Scientist: The surface in question is an edge strand and a neighbouring helix of PurS, a phosphoribosylformylglycinamidine synthase subunit from Cyanophyceae. A nanobody covers it.

The target: MPLFNARVQVSLRPSVLDPAGEATRAAAARLGVEGVKRLRIGKAIELDLEAPDRATAQARLKLLSDRLLANPVIEDWSLDLAEAG

The starting nanobody: QVQLQESGGGLVAAGGSLRLSCAASGNTFSNLIMGWYRQAPGKERELVASITSDGTTKYADSVKGRFTISRDNAKNTVYLAMASLKPEDTAVYYCAASNRLRLDRNGNIEMLPEYWGQGTQVTVSS

How does it sit?

Colleague: Its CDR3 pairs backbone to backbone with the target strand, from Trp77 to Leu81, while CDR1 meets the helix at target Arg54. Numbering is sequential along each chain, not by an antibody scheme. Every structure and binding outcome here is computed, and none is measured.

Scientist: Then the residues I swap are the nanobody's, and their partners are the target's. Asn31 in CDR1 hydrogen-bonds through its backbone to Arg54, and Leu112 in CDR3 rests on Asp80. With Asn31 to Thr and Leu112 to Phe, would predicted binding get stronger?

Colleague: No, it would weaken greatly. No reliable bound arrangement emerges, so the contacts offer no explanation.

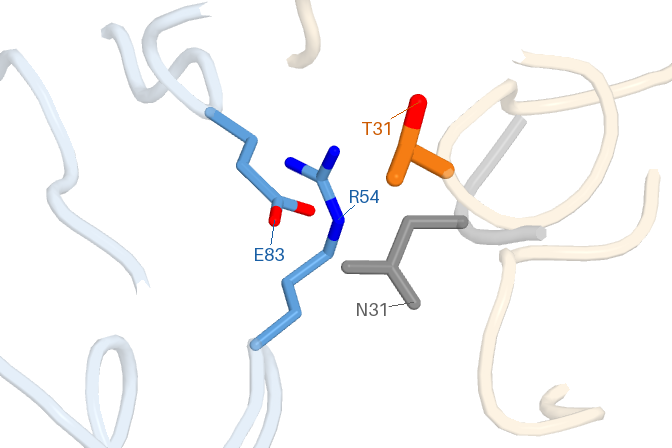
Asn31 to Thr near target Arg54 and Glu83, with the old side chain gray, the new one orange and target residues blue. These views use one predicted model apiece and draw its polar contacts as dashes; a bond that most other predictions lack is treated as absent in the text.

Scientist: In CDR3, Leu103 lies against Gln58, Trp77 and Leu79. Arg105 pairs with Trp77 and forms a salt bridge with Asp76, but sits near the like charge of Arg13. How do Leu103 to Val and Arg105 to Ile affect the bound state?

Colleague: It is predicted to be destabilised, with the placement uncertain. Shorter valine may not fill leucine's space, though either swap could be responsible.

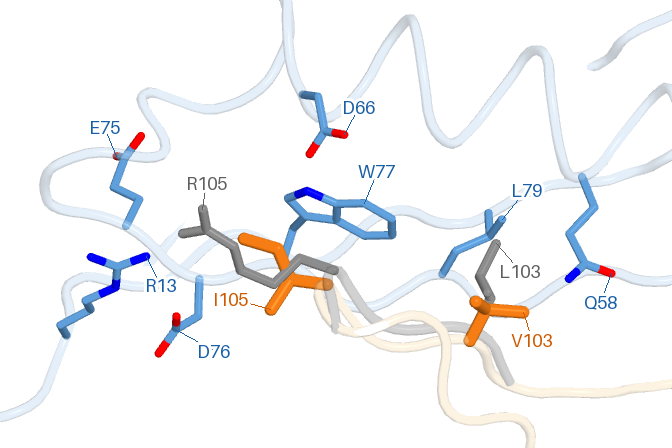
Leu103 to Val and Arg105 to Ile near target Gln58, Asp76, Trp77 and Leu79.

Scientist: Asn99 in CDR3 hydrogen-bonds to Arg54 and Glu83, and Leu103 also pairs with Leu79's backbone. Do Asn99 to Ser and Leu103 to Thr improve or worsen binding?

Colleague: They are predicted to worsen it, again without a dependable placement. Both replacements of Leu103 are smaller and branch near the backbone, which may suit that spot poorly, but neither comes alone.

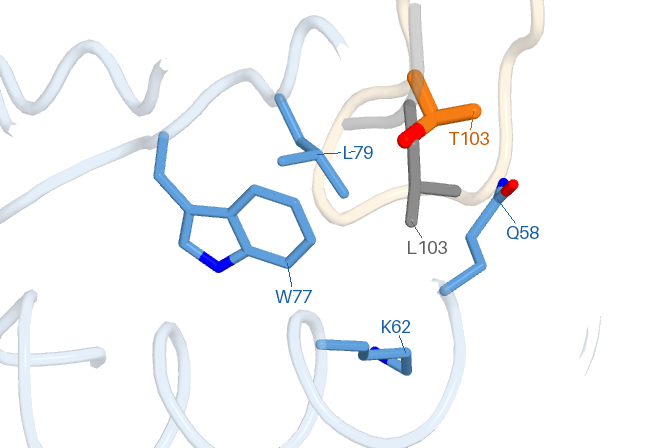
Leu103 to Thr near target Gln58, Trp77 and Leu79.

Scientist: Arg105 also hydrogen-bonds to Lys62 and Glu75. Would Arg105 to Ala strengthen binding?

Colleague: No, predicted binding would stay about the same. Alanine keeps the pairing and contact with Trp77, suggesting the backbone matters more here than the charge. We keep the starting design.

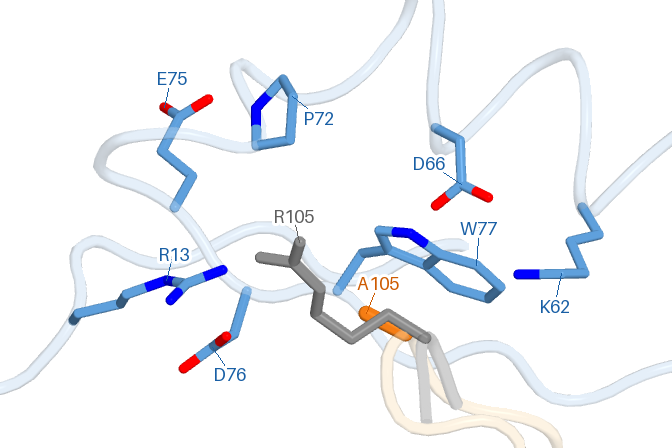
Arg105 to Ala near target Arg13, Asp76 and Trp77.

Scientist: Asn31 has its backbone bond to Arg54, while Asp54 in CDR2 has no steady partner. What do Asn31 to Arg and Asp54 to Glu do to the bound state?

Colleague: It is predicted to be stabilised, and this becomes the working design. Arg31 keeps the bond, and the nanobody's Glu54 hydrogen-bonds to the backbone of target Arg54. Glutamate's extra reach plausibly helps, although the swaps aren't separated.

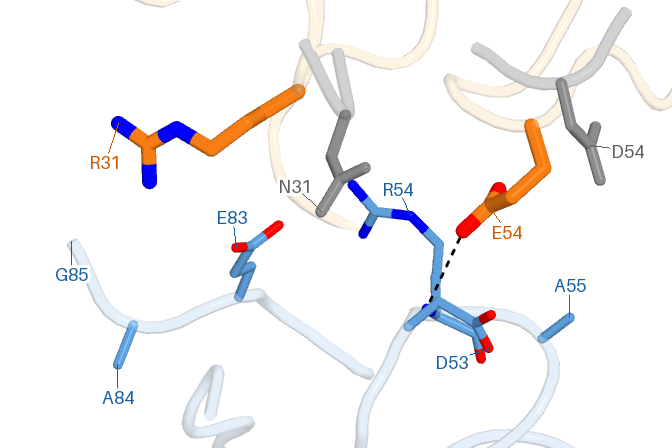
Asn31 to Arg and Asp54 to Glu near target Asp53, Arg54 and Glu83.

Scientist: Given that new bond to the helix, does Glu54 to Trp improve or worsen things?

Colleague: It sharply worsens predicted binding, leaving no trustworthy docking. Tryptophan cannot accept the hydrogen bond as glutamate does, and is probably too bulky.

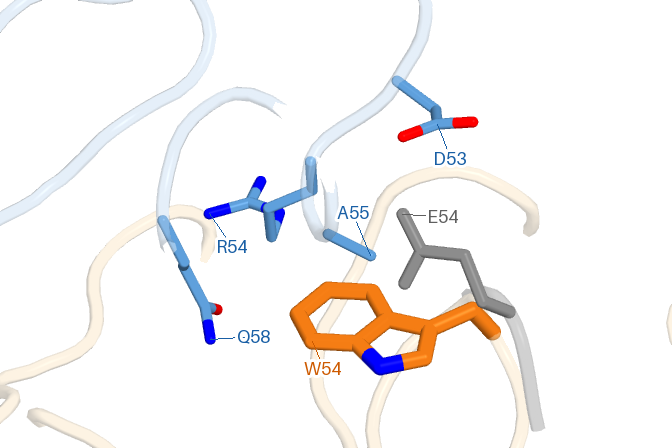
Glu54 to Trp near target Asp53, Arg54 and Ala55.

Scientist: Asp104 in CDR3 leans on Ser78. Would Asp104 to Asn tighten binding?

Colleague: No, little change is expected. Asparagine only grazes Trp77 and Ser78, and nanobody contacts with Glu75 and Glu83 slip. Removing the charge seems to gain nothing by itself.

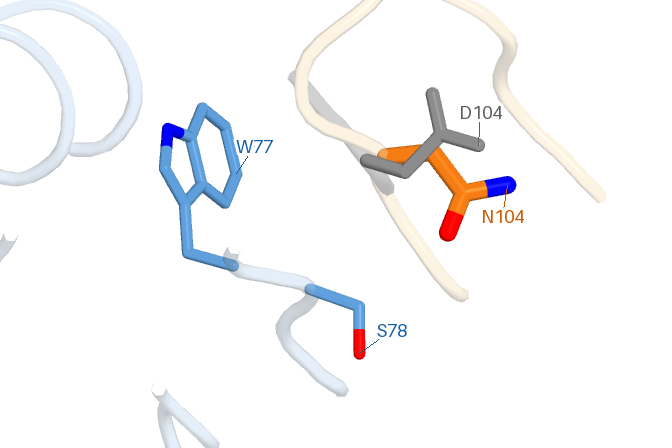
Asp104 to Asn near target Trp77 and Ser78.

Scientist: In CDR3, Arg100 rests on Ala82, and Leu101 touches Arg54 and pairs with Leu81. What is the impact of Arg100 to Lys and Leu101 to Val?

Colleague: The modelled bound state is essentially unaltered. Lysine still meets Ala82, and valine loses Arg54 but keeps Leu81. The preserved strand pairing may explain the tolerance.

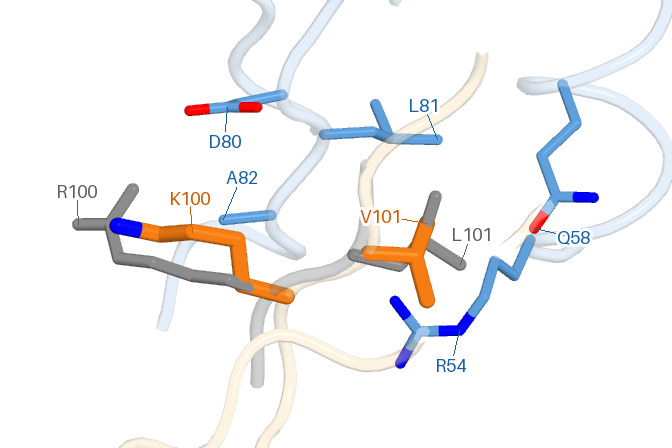
Arg100 to Lys and Leu101 to Val near target Arg54, Leu81 and Ala82.

Scientist: Back at Asp104, against Ser78, does Asp104 to Tyr help or hurt?

Colleague: It improves predicted binding and joins the working design. The partner is still Ser78, so the contacts don't settle why. Perhaps a broad ring covers the strand better than aspartate or asparagine.

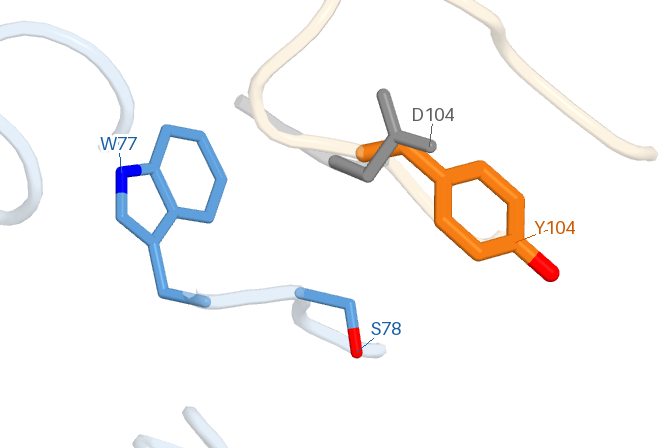
Asp104 to Tyr near target Trp77 and Ser78.

Scientist: Ser53 in CDR2 brushes Arg54. Arg105 pairs with Trp77 and now bridges to Asp66. Would Ser53 to Gln and Arg105 to Asn strengthen binding?

Colleague: No, it is predicted to stay level, so neither is kept. Gln53 hydrogen-bonds to Glu83, and Asn105 to Asp76 and Trp77. Losing the salt bridge and Leu103's contact with Trp77 may offset those gains.

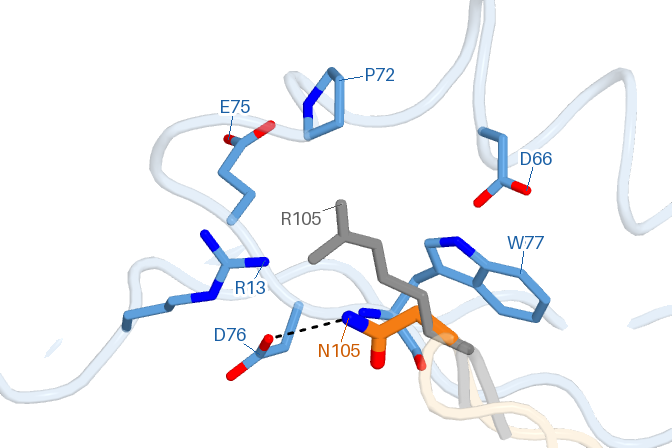
Arg105 to Asn near target Asp66, Asp76 and Trp77.

Scientist: Arg102 in CDR3 forms a salt bridge with Asp80. How does Arg102 to Lys affect the complex?

Colleague: It is predicted to be destabilised. Lysine only skims the strand, and the bridge disappears. Positive charge alone seems insufficient, perhaps because arginine's flat, forked tip fits a carboxylate better.

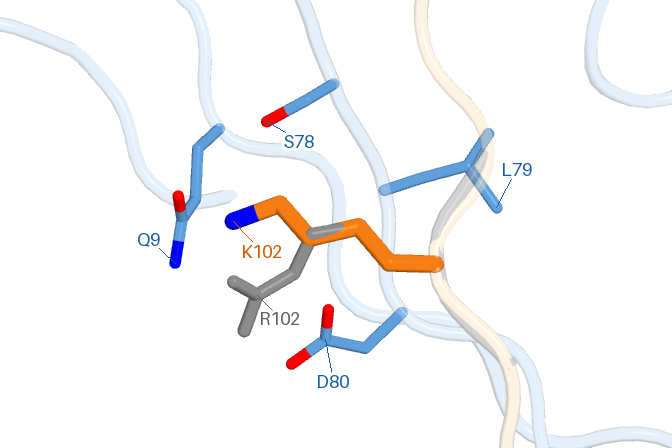
Arg102 to Lys near target Ser78, Leu79 and Asp80.

Scientist: Arg31's backbone bonds to Arg54, and Leu112 rests on Asp80. Do Arg31 to Leu and Leu112 to Trp improve or worsen binding?

Colleague: They worsen the prediction considerably. Leu31 keeps the bond, but Trp112 hardly reaches Asp80 and the nanobody shifts. Its Phe29 and Leu32 engage Arg54, while its Ile33 and Glu54 let go. The bulky ring may force this, though it isn't isolated.

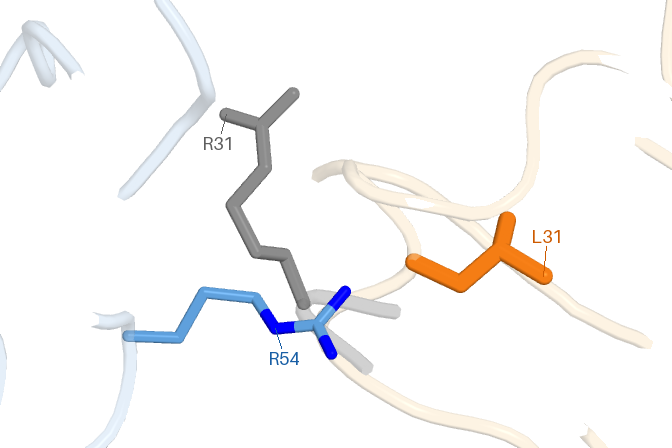
Arg31 to Leu near target Arg54, with the old binder overlaid on the new pose.

Scientist: With Arg31 bonded to Arg54 and Arg102 bridging Asp80, would Arg31 to Ile and Arg102 to Tyr give stronger binding?

Colleague: No, much weaker binding is predicted. Ile31 keeps its bond and touches Glu83. Tyr102 lies along the strand and hydrogen-bonds to Ser78, which Tyr104 loses. The new contacts probably cannot replace the salt bridge.

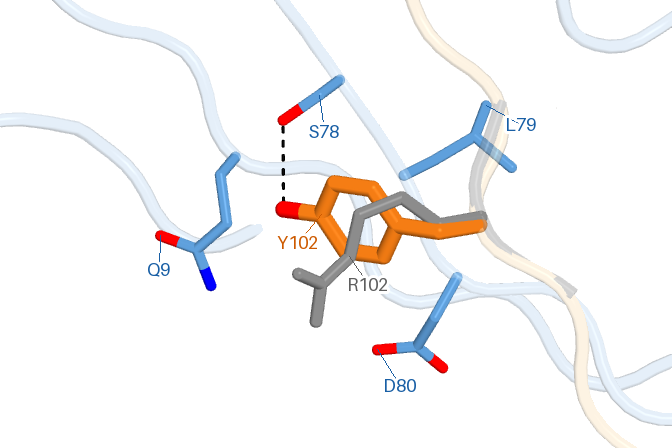
Arg102 to Tyr near target Ser78, Leu79 and Asp80.

Scientist: Leu101 touches Arg54 and Leu81, and Arg105 sits by Trp77, Asp66 and Arg13. What do Leu101 to Asn and Arg105 to Ser do to the bound state?

Colleague: It is predicted to be stabilised, and both enter the working design. Asn101 hydrogen-bonds to Arg54 and Gln58, Ser105 to Asp76 and Trp77, and both stay paired with the strand. Arg31 moves from Arg54 to Glu83. Compact polar groups seem to suit these polar surroundings, but the credit can't be divided.

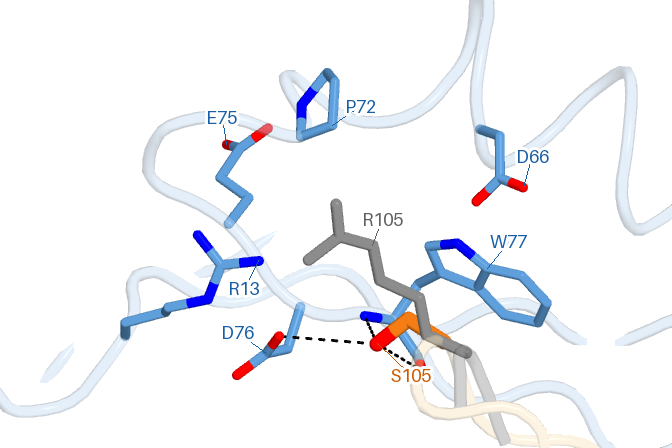
Arg105 to Ser near target Arg13, Asp76 and Trp77.

Scientist: Tyr104 covers Ser78, and Ser105 bonds to Asp76 and Trp77. Are Tyr104 to Ala and Ser105 to Leu better or worse for binding?

Colleague: Far worse in the prediction, with no convincing placement. Losing the ring and serine's hydroxyl could both contribute.

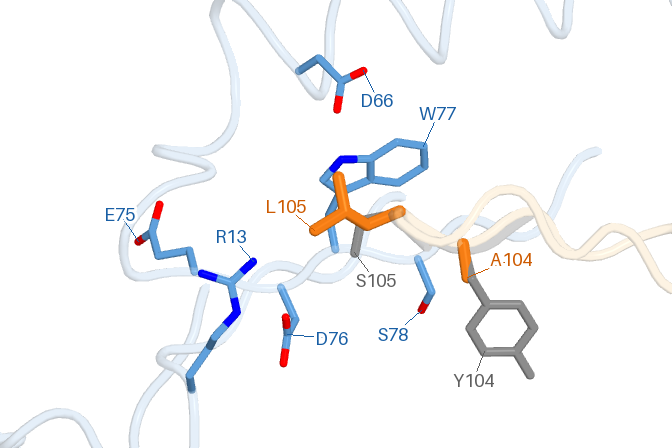
Tyr104 to Ala and Ser105 to Leu near target Asp76, Trp77 and Ser78.

Scientist: Arg102 holds Asp80, and Tyr104 meets Ser78. Would Arg102 to Asp and Tyr104 to Pro strengthen binding?

Colleague: No, it is expected to weaken severely, and the docking is unresolved. Aspartate would probably repel Asp80, and proline may distort the paired strand.

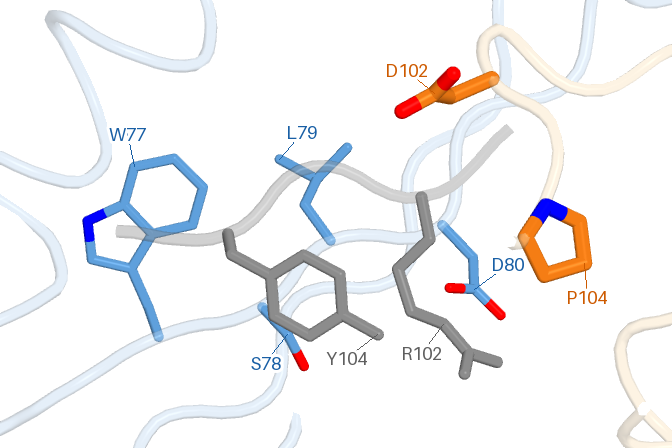
Arg102 to Asp and Tyr104 to Pro near target Ser78 and Asp80, with the variant overlaid on the earlier pose.

Scientist: Asn101 bonds to Arg54 and Gln58, and Arg102 to Asp80. How do Asn101 to Lys and Arg102 to Met affect the bound state?

Colleague: It is predicted to be heavily destabilised, with no reliable arrangement. Lysine may be repelled by Arg54, and methionine cannot form a salt bridge.

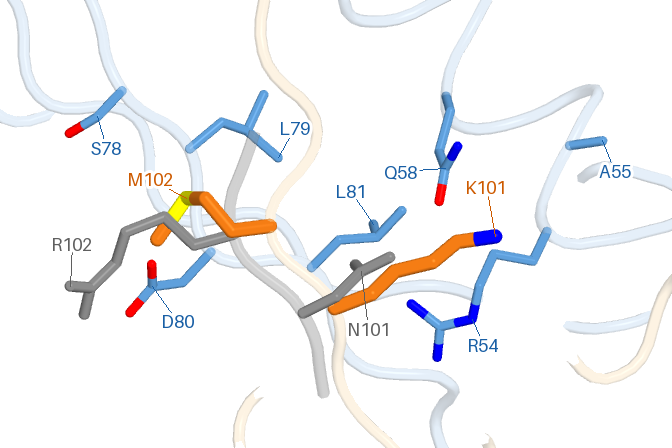
Asn101 to Lys and Arg102 to Met near target Arg54, Gln58 and Asp80, with the variant overlaid on the earlier pose.

Scientist: Arg102 and Ser105 engage Asp80 and Asp76, respectively. Do Arg102 to Ser and Ser105 to Thr improve or worsen binding?

Colleague: They greatly worsen predicted binding. Ser102 scarcely reaches Asp80, and Thr105 keeps Trp77 but loses the hydrogen bond to Asp76. The missing arginine is a likely cause, as elsewhere, though threonine may contribute.

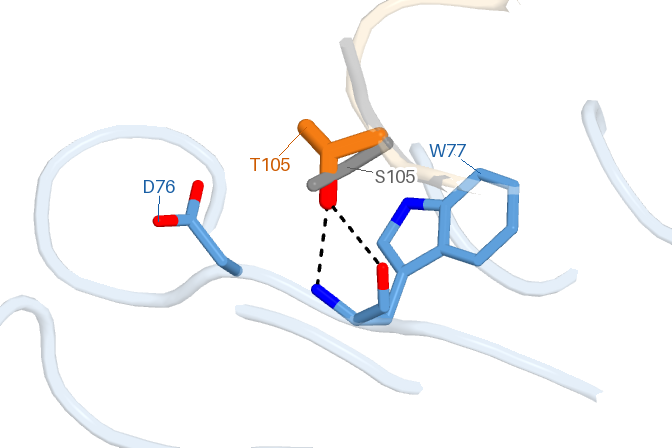
Ser105 to Thr near target Asp76 and Trp77.

Scientist: Ile33 in CDR1 presses against Arg54. Would Ile33 to Gln make binding stronger?

Colleague: No, it is predicted to weaken markedly. Glutamine still touches Arg54, but the nanobody's Glu54, Asn99 and Asn101 lose contacts with Arg54, Glu83 and Gln58, respectively. Isoleucine's compact, greasy shape may brace the surrounding interface.

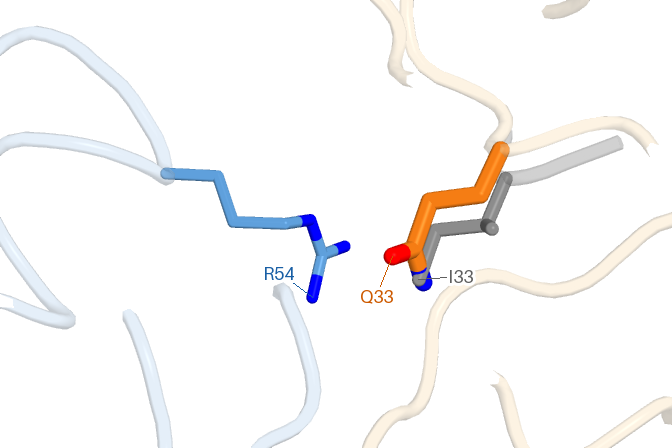
Ile33 to Gln near target Arg54.

Scientist: Which design comes out best overall?

Colleague: The one carrying Asn31 to Arg, Asp54 to Glu, Leu101 to Asn, Asp104 to Tyr and Arg105 to Ser. It is predicted to bind far better than the start, with a confidently modelled interface.

Its sequence: QVQLQESGGGLVAAGGSLRLSCAASGNTFSRLIMGWYRQAPGKERELVASITSEGTTKYADSVKGRFTISRDNAKNTVYLAMASLKPEDTAVYYCAASNRNRLYSNGNIEMLPEYWGQGTQVTVSS

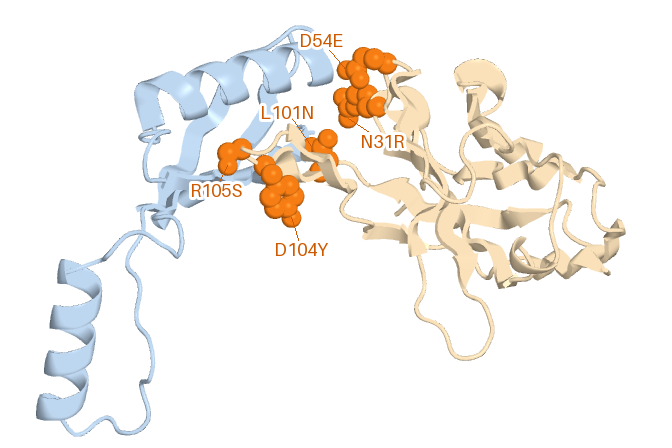
The whole final complex, with the target pale blue, the binder pale orange and side chains that differ from the start as orange spheres.

Scientist: So what does this target want from a binder?

Colleague: The predictions favor a CDR3 paired with the edge strand through nanobody positions 101, 103 and 105. Along it, they favor arginine at 102 for target Asp80, tyrosine at 104 over Ser78 and, less certainly, leucine at 103 against Gln58 and Trp77. Asn101 and Ser105 do well together, offering hydrogen bonds to the helix and strand.

Around target Arg54, they favor the nanobody's hydrophobic Ile33 and its Glu54, which arrives alongside Arg31, eventually a salt-bridge partner for target Glu83. They argue against replacing Arg102, even with lysine, and against glutamine at 33 or tryptophan at 54. Aromatic rings at 112 and larger greasy side chains at 105 also look unfavorable, though that evidence comes only from paired swaps.